Designing a minibinder against an SCP domain-containing protein from Kouleothrix

The starting design is a 78-residue minibinder that lays its strands across a loop-rich face of the target, an SCP domain-containing protein from Kouleothrix. All structures and binding effects described here are computed, and none is measured.

Target sequence: MAGAQNTAALHHVYVPLAQASTPAPSPEQQVLALINQARRDNGCNVDLVMSDKLTNAAYGHSRDMALNNYFSHTGSDGSTMITRVQAQGYSFSWLAENIAAGYSTPKDAVDGWMNSSGHRANILNCNLRETGIGYYYQGDDQPNVHLDGGSMGGPYGYYWTQDFGTP

Starting design: MKYKVTDVLEPNPDLTEEEKEELEKKTGIKRFTIIQEIEEKDNGSAQSEIKRIEDENGNEVPKSKLAKLVGFSRKKLK

Computed backbone of the complex, before any changes:
């Protein structure tokens, strides 16, 4: 009676609506999806995977730019993308960084990067494997955002940093 | 509008002299300069692109070597 060995029928886990109730993607998840689609559309069949360490570095930089009223790859403390990701304990063989300000949606930020040759080259670099995305919104962003060289811009409100890496 | 920014990066001041020597041996670079271009768009948004990296002699350092420049930080400008 081999068939009489009843390990209780496996409970049918029916989750018909769980996937339908999935929360809307965060701005960071939307950027990731748009970036990976752009990579696939341009011949790179390697999707970037989100890294918490790169995300922490990217978010910290976006927040630093907003709170300290500047826009630059160089942090208010003199940091670079290198030192920011190293401070998170991220080991790497490749790094790149894109930043943007004043784009209110993930799509606008990604479109802006894709229409800039240097930023586009970072996105399409198929040697990159991981990414971190930092979005920071400051509704009361101040005028006279320091752009370096004595120039001022803004207010921008929306700050975006994308760090790319390969361990 | 486009603006250029030049930042000089030197070995982290917290490194010992031995660590600074190892950094130069490993990288081949005593210090480097990052030249950024910031573009502010007509719609009030902005992007910043790293345009060029130079070693202490003004020779171009390929962006592909950026990941090897661990241990440097910006020198504050007056």
């Amino acid at each position: 009676m081999a068939g009489a060995q009843n390990t209780a029928a496996l409970h049918h886990v029916y989750v018909p609506l769980a996937q339908a109730s999935t929360p809307a993607p965060s701005p960071e998840q939307q950027v990731l999806a748009l970036i990976n689609q752009a990579r696939r559309d341009n011949g790179c069949n390697v999707d970037l995977v989100m890294s918490d360490k790169l995300t922490n570095a990217a978010y910290g930089h976006s927040r630093d730019m907003a709170l300290n009223n500047y826009f630059s790859h160089t942090g208010s403390d003199g940091s670079t993308m290198i030192t920011r990701v190293q401070a998170q304990g991220y080991s790497f063989s490749w790094l790149a960084e894109n930043i943007a300000a004043g784009y209110s949606t993930p799509k606008d930020a990604v479109d802006g990067w894709m229409n800039s040759s240097g930023h586009r080259a970072n996105i399409l670099n198929c040697n990159l494997r991981e990414t971190g995305i930092g979005y920071y919104y400051q509704g009361d962003d101040q005028p006279n955002v320091h752009l370096d060289g004595g120039s001022m811009g803004g207010p921008y409100g929306y700050y975006w940093t994308q760090d790319f890496g390969t361990p | 509008m486009k603006y250029k920014v030049t930042d000089v990066l030197e070995p982290n001041p917290d490194l010992t002299e031995e660590e600074k020597e190892e950094l130069e041996k490993k990288t081949g670079i005593k210090r480097f300069t990052i030249i950024q271009e910031i573009e502010e768009k007509d719609n009030g948004s902005a992007q910043s692109e790293i345009k060029r990296i130079e070693d202490e002699n003004g020779n171009e350092v390929p962006k592909s070597k950026l990941a090897k420049l661990v241990g440097f930080s910006r020198k504050k400008l007056k």

The binder's third strand forms backbone hydrogen bonds with target A101, H73 and H119, while its second strand meets target F71 through T74. Its second helix and the following loop rest against target M81, I82, Q86, F92 and W94. Each step makes substitutions in the binder and is compared with the incumbent, the best design so far.

What does F to Y at position 32, in the second strand, do?

Prediction: It is advantageous and is carried forward. Binder F32 has no steady target contact, whereas the tyrosine grazes target T80 and I82. The added hydroxyl may suit a partly exposed edge, though such light contact explains little.

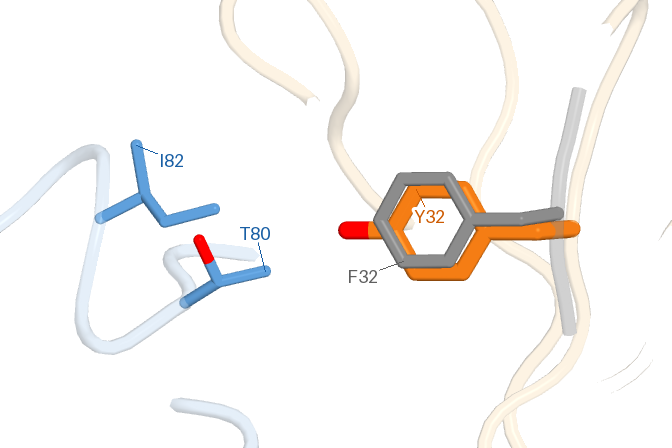
F to Y at position 32 near target T80 and I82, with the old side chain gray, the new one orange and target residues blue. Only one of the repeated predictions is pictured each time, with dashes for its possible hydrogen bonds; the text follows the consensus of the predictions, so the two can differ.

How does V to E at position 70, in the loop after the second helix, fare?

Prediction: This is a large loss. The valine rests against target Q86, but the glutamate variant has no reliable bound arrangement. A longer, charged side chain may fit poorly beside the target's nonpolar I82 and F92.

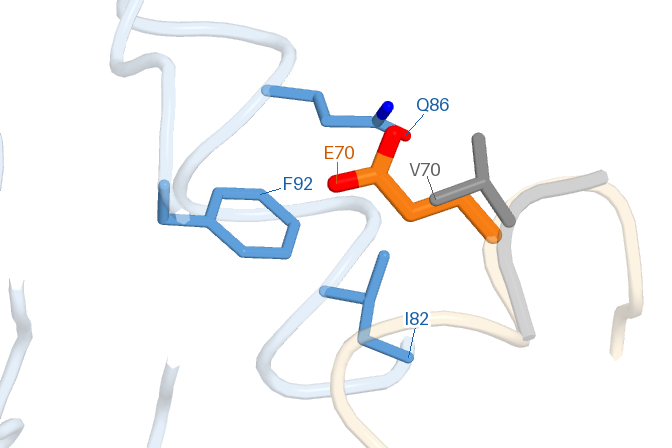
V to E at position 70, laid onto the earlier pose, with target I82, Q86 and F92.

What follows from R to L at position 74, in the fourth strand?

Prediction: A gain, and the leucine stays. It keeps the arginine's packing against target T74 and G78 but gives up hydrogen bonds to the target backbone at G75 and G78. Elsewhere, binder S48 gains a backbone hydrogen bond with target I99, binder A67 gains one with target Q86, and binder I50 meets target M81. A compact nonpolar side chain may let the whole face settle better.

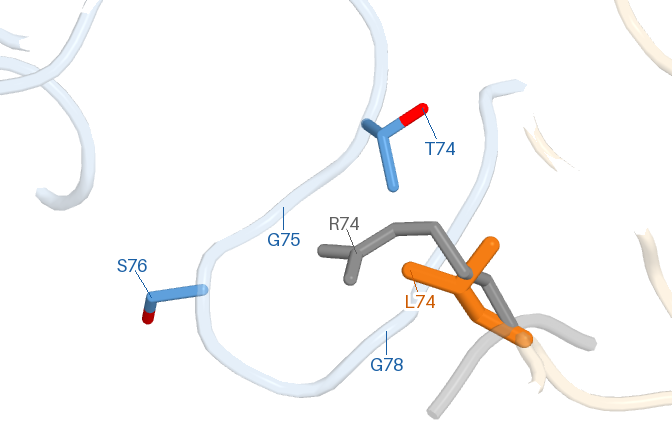
R to L at position 74 with target T74, G75, S76 and G78.

What about Q to E at position 36, in the second strand?

Prediction: The substitution is severely damaging. The glutamine hydrogen-bonds to target S72 and the backbone of target H73, and with glutamate the binder cannot be placed confidently. Glutamate has a similar shape but is charged and lacks the amide's hydrogen-bond donor, which probably matters here.

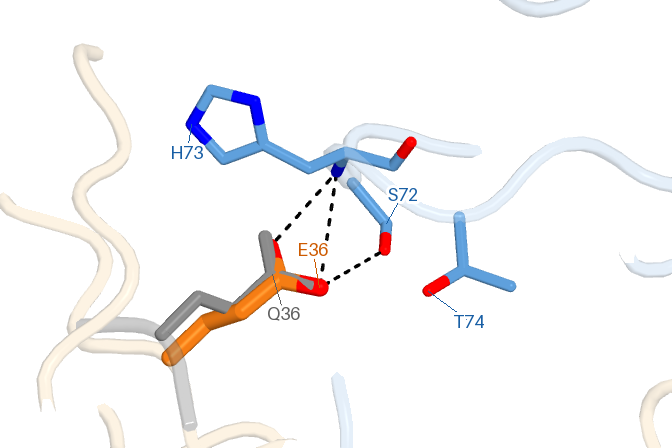
Q to E at position 36 with target S72, H73 and T74.

How does I to A at position 34, in the same strand, compare?

Prediction: A large loss results. The isoleucine leans on target T80, and the alanine variant finds no dependable pose. Trimming this branched side chain may remove both interface packing and support for the strand.

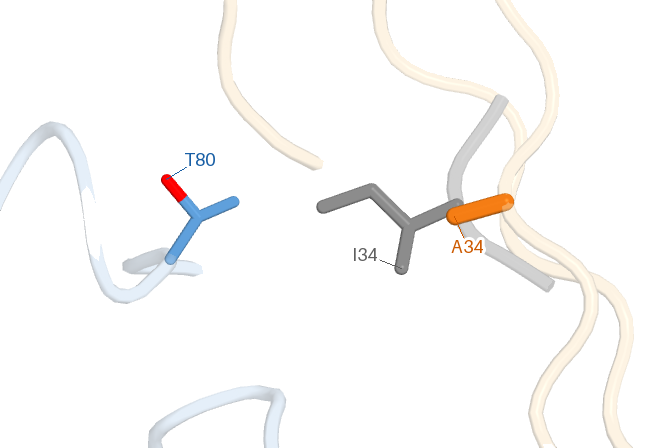
I to A at position 34 with target T80.

What happens when Q to E at position 36 accompanies L to K at position 77?

Prediction: The pair is strongly damaging, and no convincing complex forms. Binder L77, in a loop, has no steady target contact, while binder Q36 bonds to target S72 and H73. The glutamate alone causes a large loss, so little is learned about the lysine.

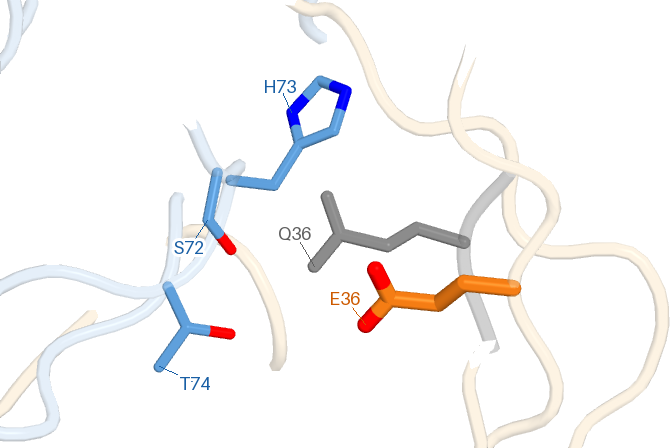
Q to E at position 36, laid onto the earlier pose, with target S72, H73 and T74.

What is the effect of A to F at position 46, in the third strand?

Prediction: It brings a large loss. The alanine nestles against target F71 and Y156 while its backbone pairs with target A101. The phenylalanine variant has no trustworthy placement, suggesting that a ring is too bulky for this spot.

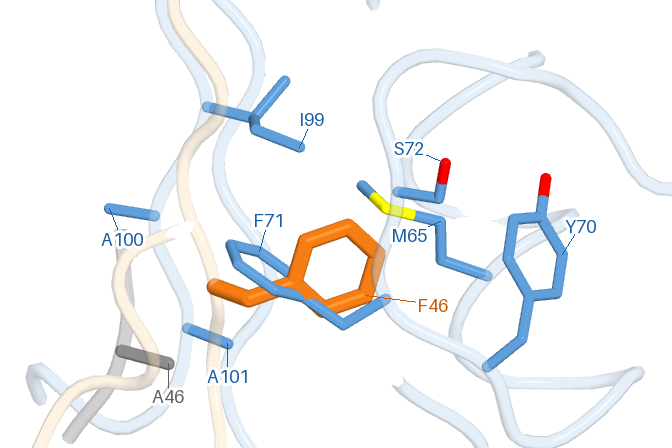
A to F at position 46, laid onto the earlier pose, with nearby target residues including F71, I99 and A101.

Where does V to I at position 70 leave the design?

Prediction: It is damaging. The incumbent's valine only brushes target Q86, whereas isoleucine presses against target I82, Q86 and F92. However, the backbone hydrogen bonds from binder S48 to target I99 and binder A67 to target Q86 disappear, as does binder K63's contact with target W94. The extra bulk seems to gain local contact at the expense of the wider fit.

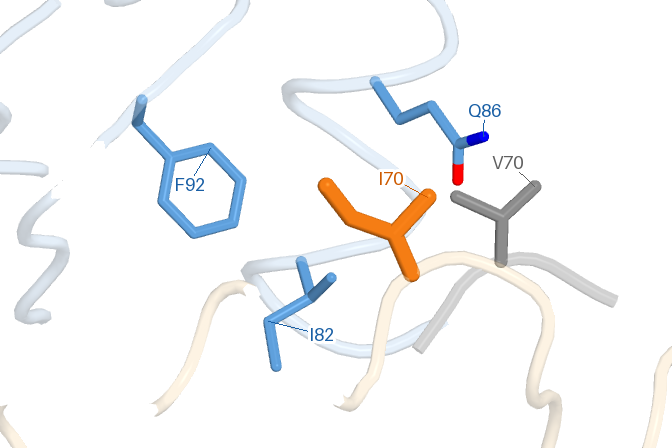
V to I at position 70 with target I82, Q86 and F92.

How do Q to E at position 36 and Q to I at position 47 fare together?

Prediction: They produce a large loss, leaving the bound arrangement uncertain. Binder Q47, in the third strand, lies against target A100 and H119 and hydrogen-bonds to target Y103 and the backbone of target G112. An isoleucine side chain cannot make those bonds, but the glutamate suffices to explain the result.

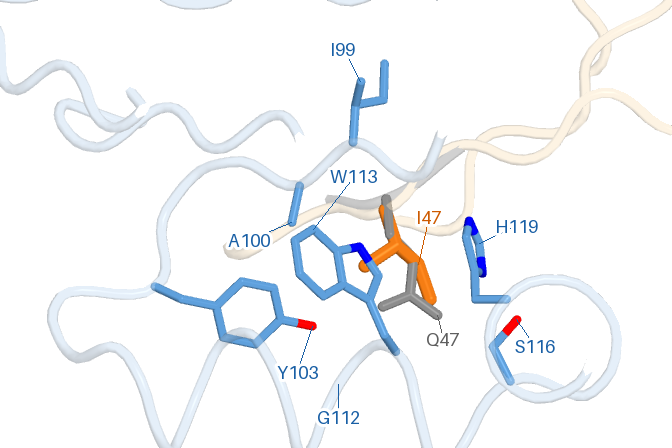
Q to I at position 47 with nearby target residues including A100, Y103, G112 and H119.

What comes of V to G at position 70 with L to K at position 77?

Prediction: A large gain, and both substitutions enter the incumbent. The valine skims target Q86, and the glycine lightly meets target I82, T83 and Q86. Neither residue at binder position 77 holds a steady contact. Less bulk or more backbone freedom at position 70 would fit the losses with glutamate and isoleucine, but neither substitution is tested alone, so the credit cannot be divided.

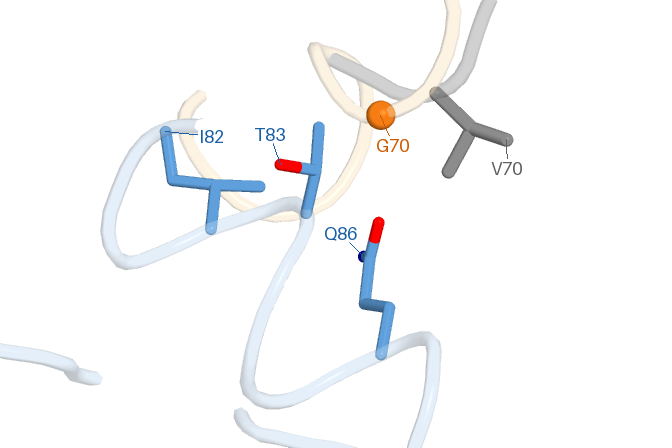
V to G at position 70 with target I82, T83 and Q86.

What do G to I at position 44 and S to Q at position 48, both in the third strand, do?

Prediction: Together they are heavily damaging, and no credible pose emerges. Binder G44 just reaches target Y156. Binder S48 sits against target F71 and I99, with its backbone bonded to target H73, I99 and H119. Both substitutions add bulk, and either could be responsible.

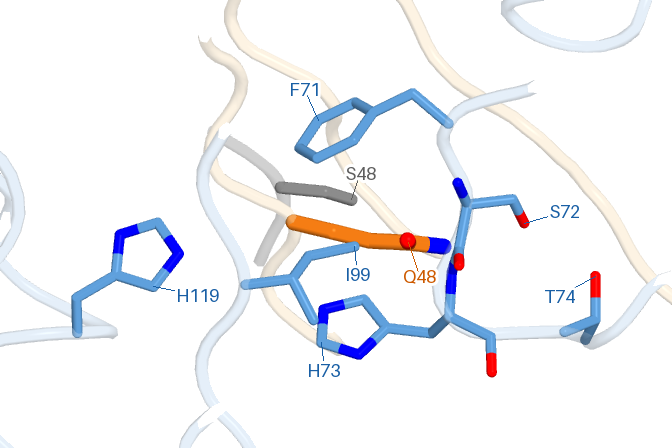
S to Q at position 48, laid onto the earlier pose, with nearby target residues including F71, H73, I99 and H119.

What does S to Q at position 48 do alone?

Prediction: It too is a large loss. The glutamine keeps the serine's contacts, adds packing against target H73 and hydrogen-bonds to target D148, which also gains a salt bridge with binder K77. Yet binder Q36 loses its bond to target S72, binder I34 leaves target T80, and binder Y3 leaves target L147. The longer side chain may push the neighbouring strands out of place.

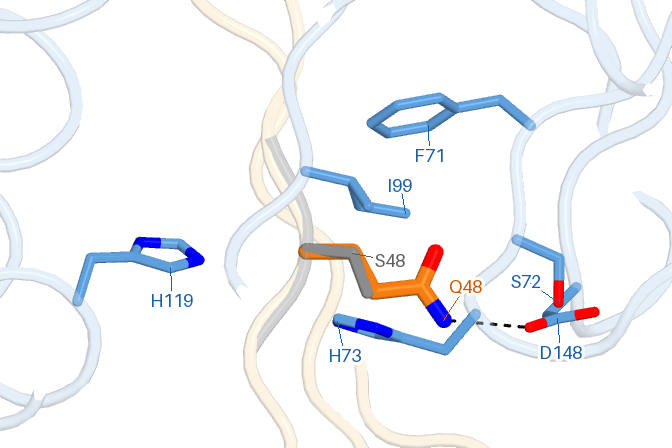
S to Q at position 48 with target F71, S72, H73, I99, H119 and D148.

How does S to Y at position 73, in the fourth strand, turn out?

Prediction: It is tolerated, with about the same result, so the serine remains. Serine hardly reaches target G78, while tyrosine lies against target G78 and T83. There appears to be room for a ring, but no clear reward.

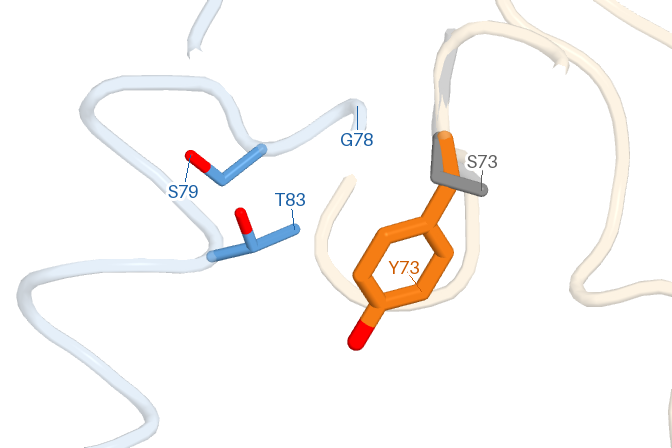
S to Y at position 73 with target G78, S79 and T83.

What about S to Q at position 45, in the third strand?

Prediction: The effect is roughly neutral, and the incumbent stands. The serine contacts target G102 and Y103 and hydrogen-bonds to the latter. Glutamine keeps only the packing on target Y103, but binder K41 now bonds to that tyrosine, perhaps compensating.

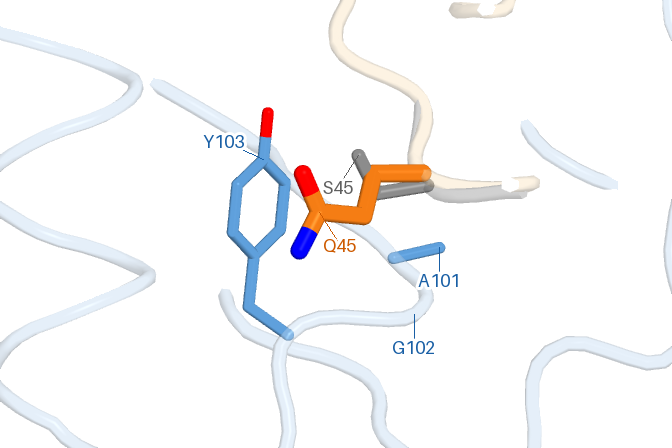
S to Q at position 45 with target A101, G102 and Y103.

What results from G to S at position 44?

Prediction: The loss is large. Glycine grazes target Y156, and serine adds only faint contact with target A101 and G102, which does not explain the outcome. The binder may need a backbone shape that glycine adopts most easily, consistent with the loss in the pair containing isoleucine here.

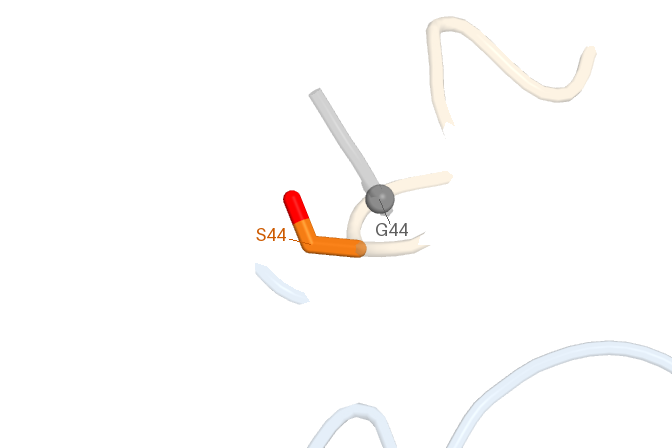
G to S at position 44, with no target residue close enough to be drawn.

The best design overall carries binder Y32, G70, L74 and K77. It shows a large predicted gain over the start and has a confidently modelled interface.

Final design: MKYKVTDVLEPNPDLTEEEKEELEKKTGIKRYTIIQEIEEKDNGSAQSEIKRIEDENGNEVPKSKLAKLGGFSLKKKK

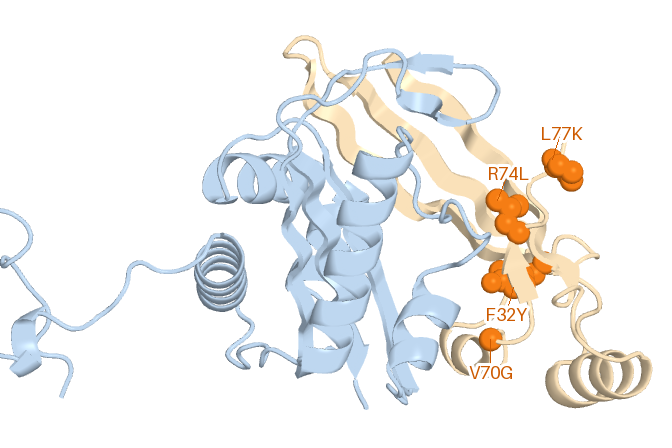
The final complex, with the target pale blue, the binder pale orange and side chains that differ from the start as orange spheres.

The predictions favor a binder whose third strand lies close enough to bond with the target backbone at I99 and A101. That means small residues at binder positions 46 and 48, beside target F71, and glycine at 44. The second strand does best with a neutral amide at 36 for target S72 and H73, and a substantial nonpolar side chain at 34 for target T80. Binder Q47 bonds to target Y103 and G112, though its importance is not tested separately.

At the edges, the predictions favor tyrosine at binder position 32, leucine at 74, and glycine at 70 together with lysine at 77, while 45 and 73 accept the larger residues tried. They disfavor glutamate at 36 and added bulk at 44, 46, 48 or 70, even where it creates new contacts.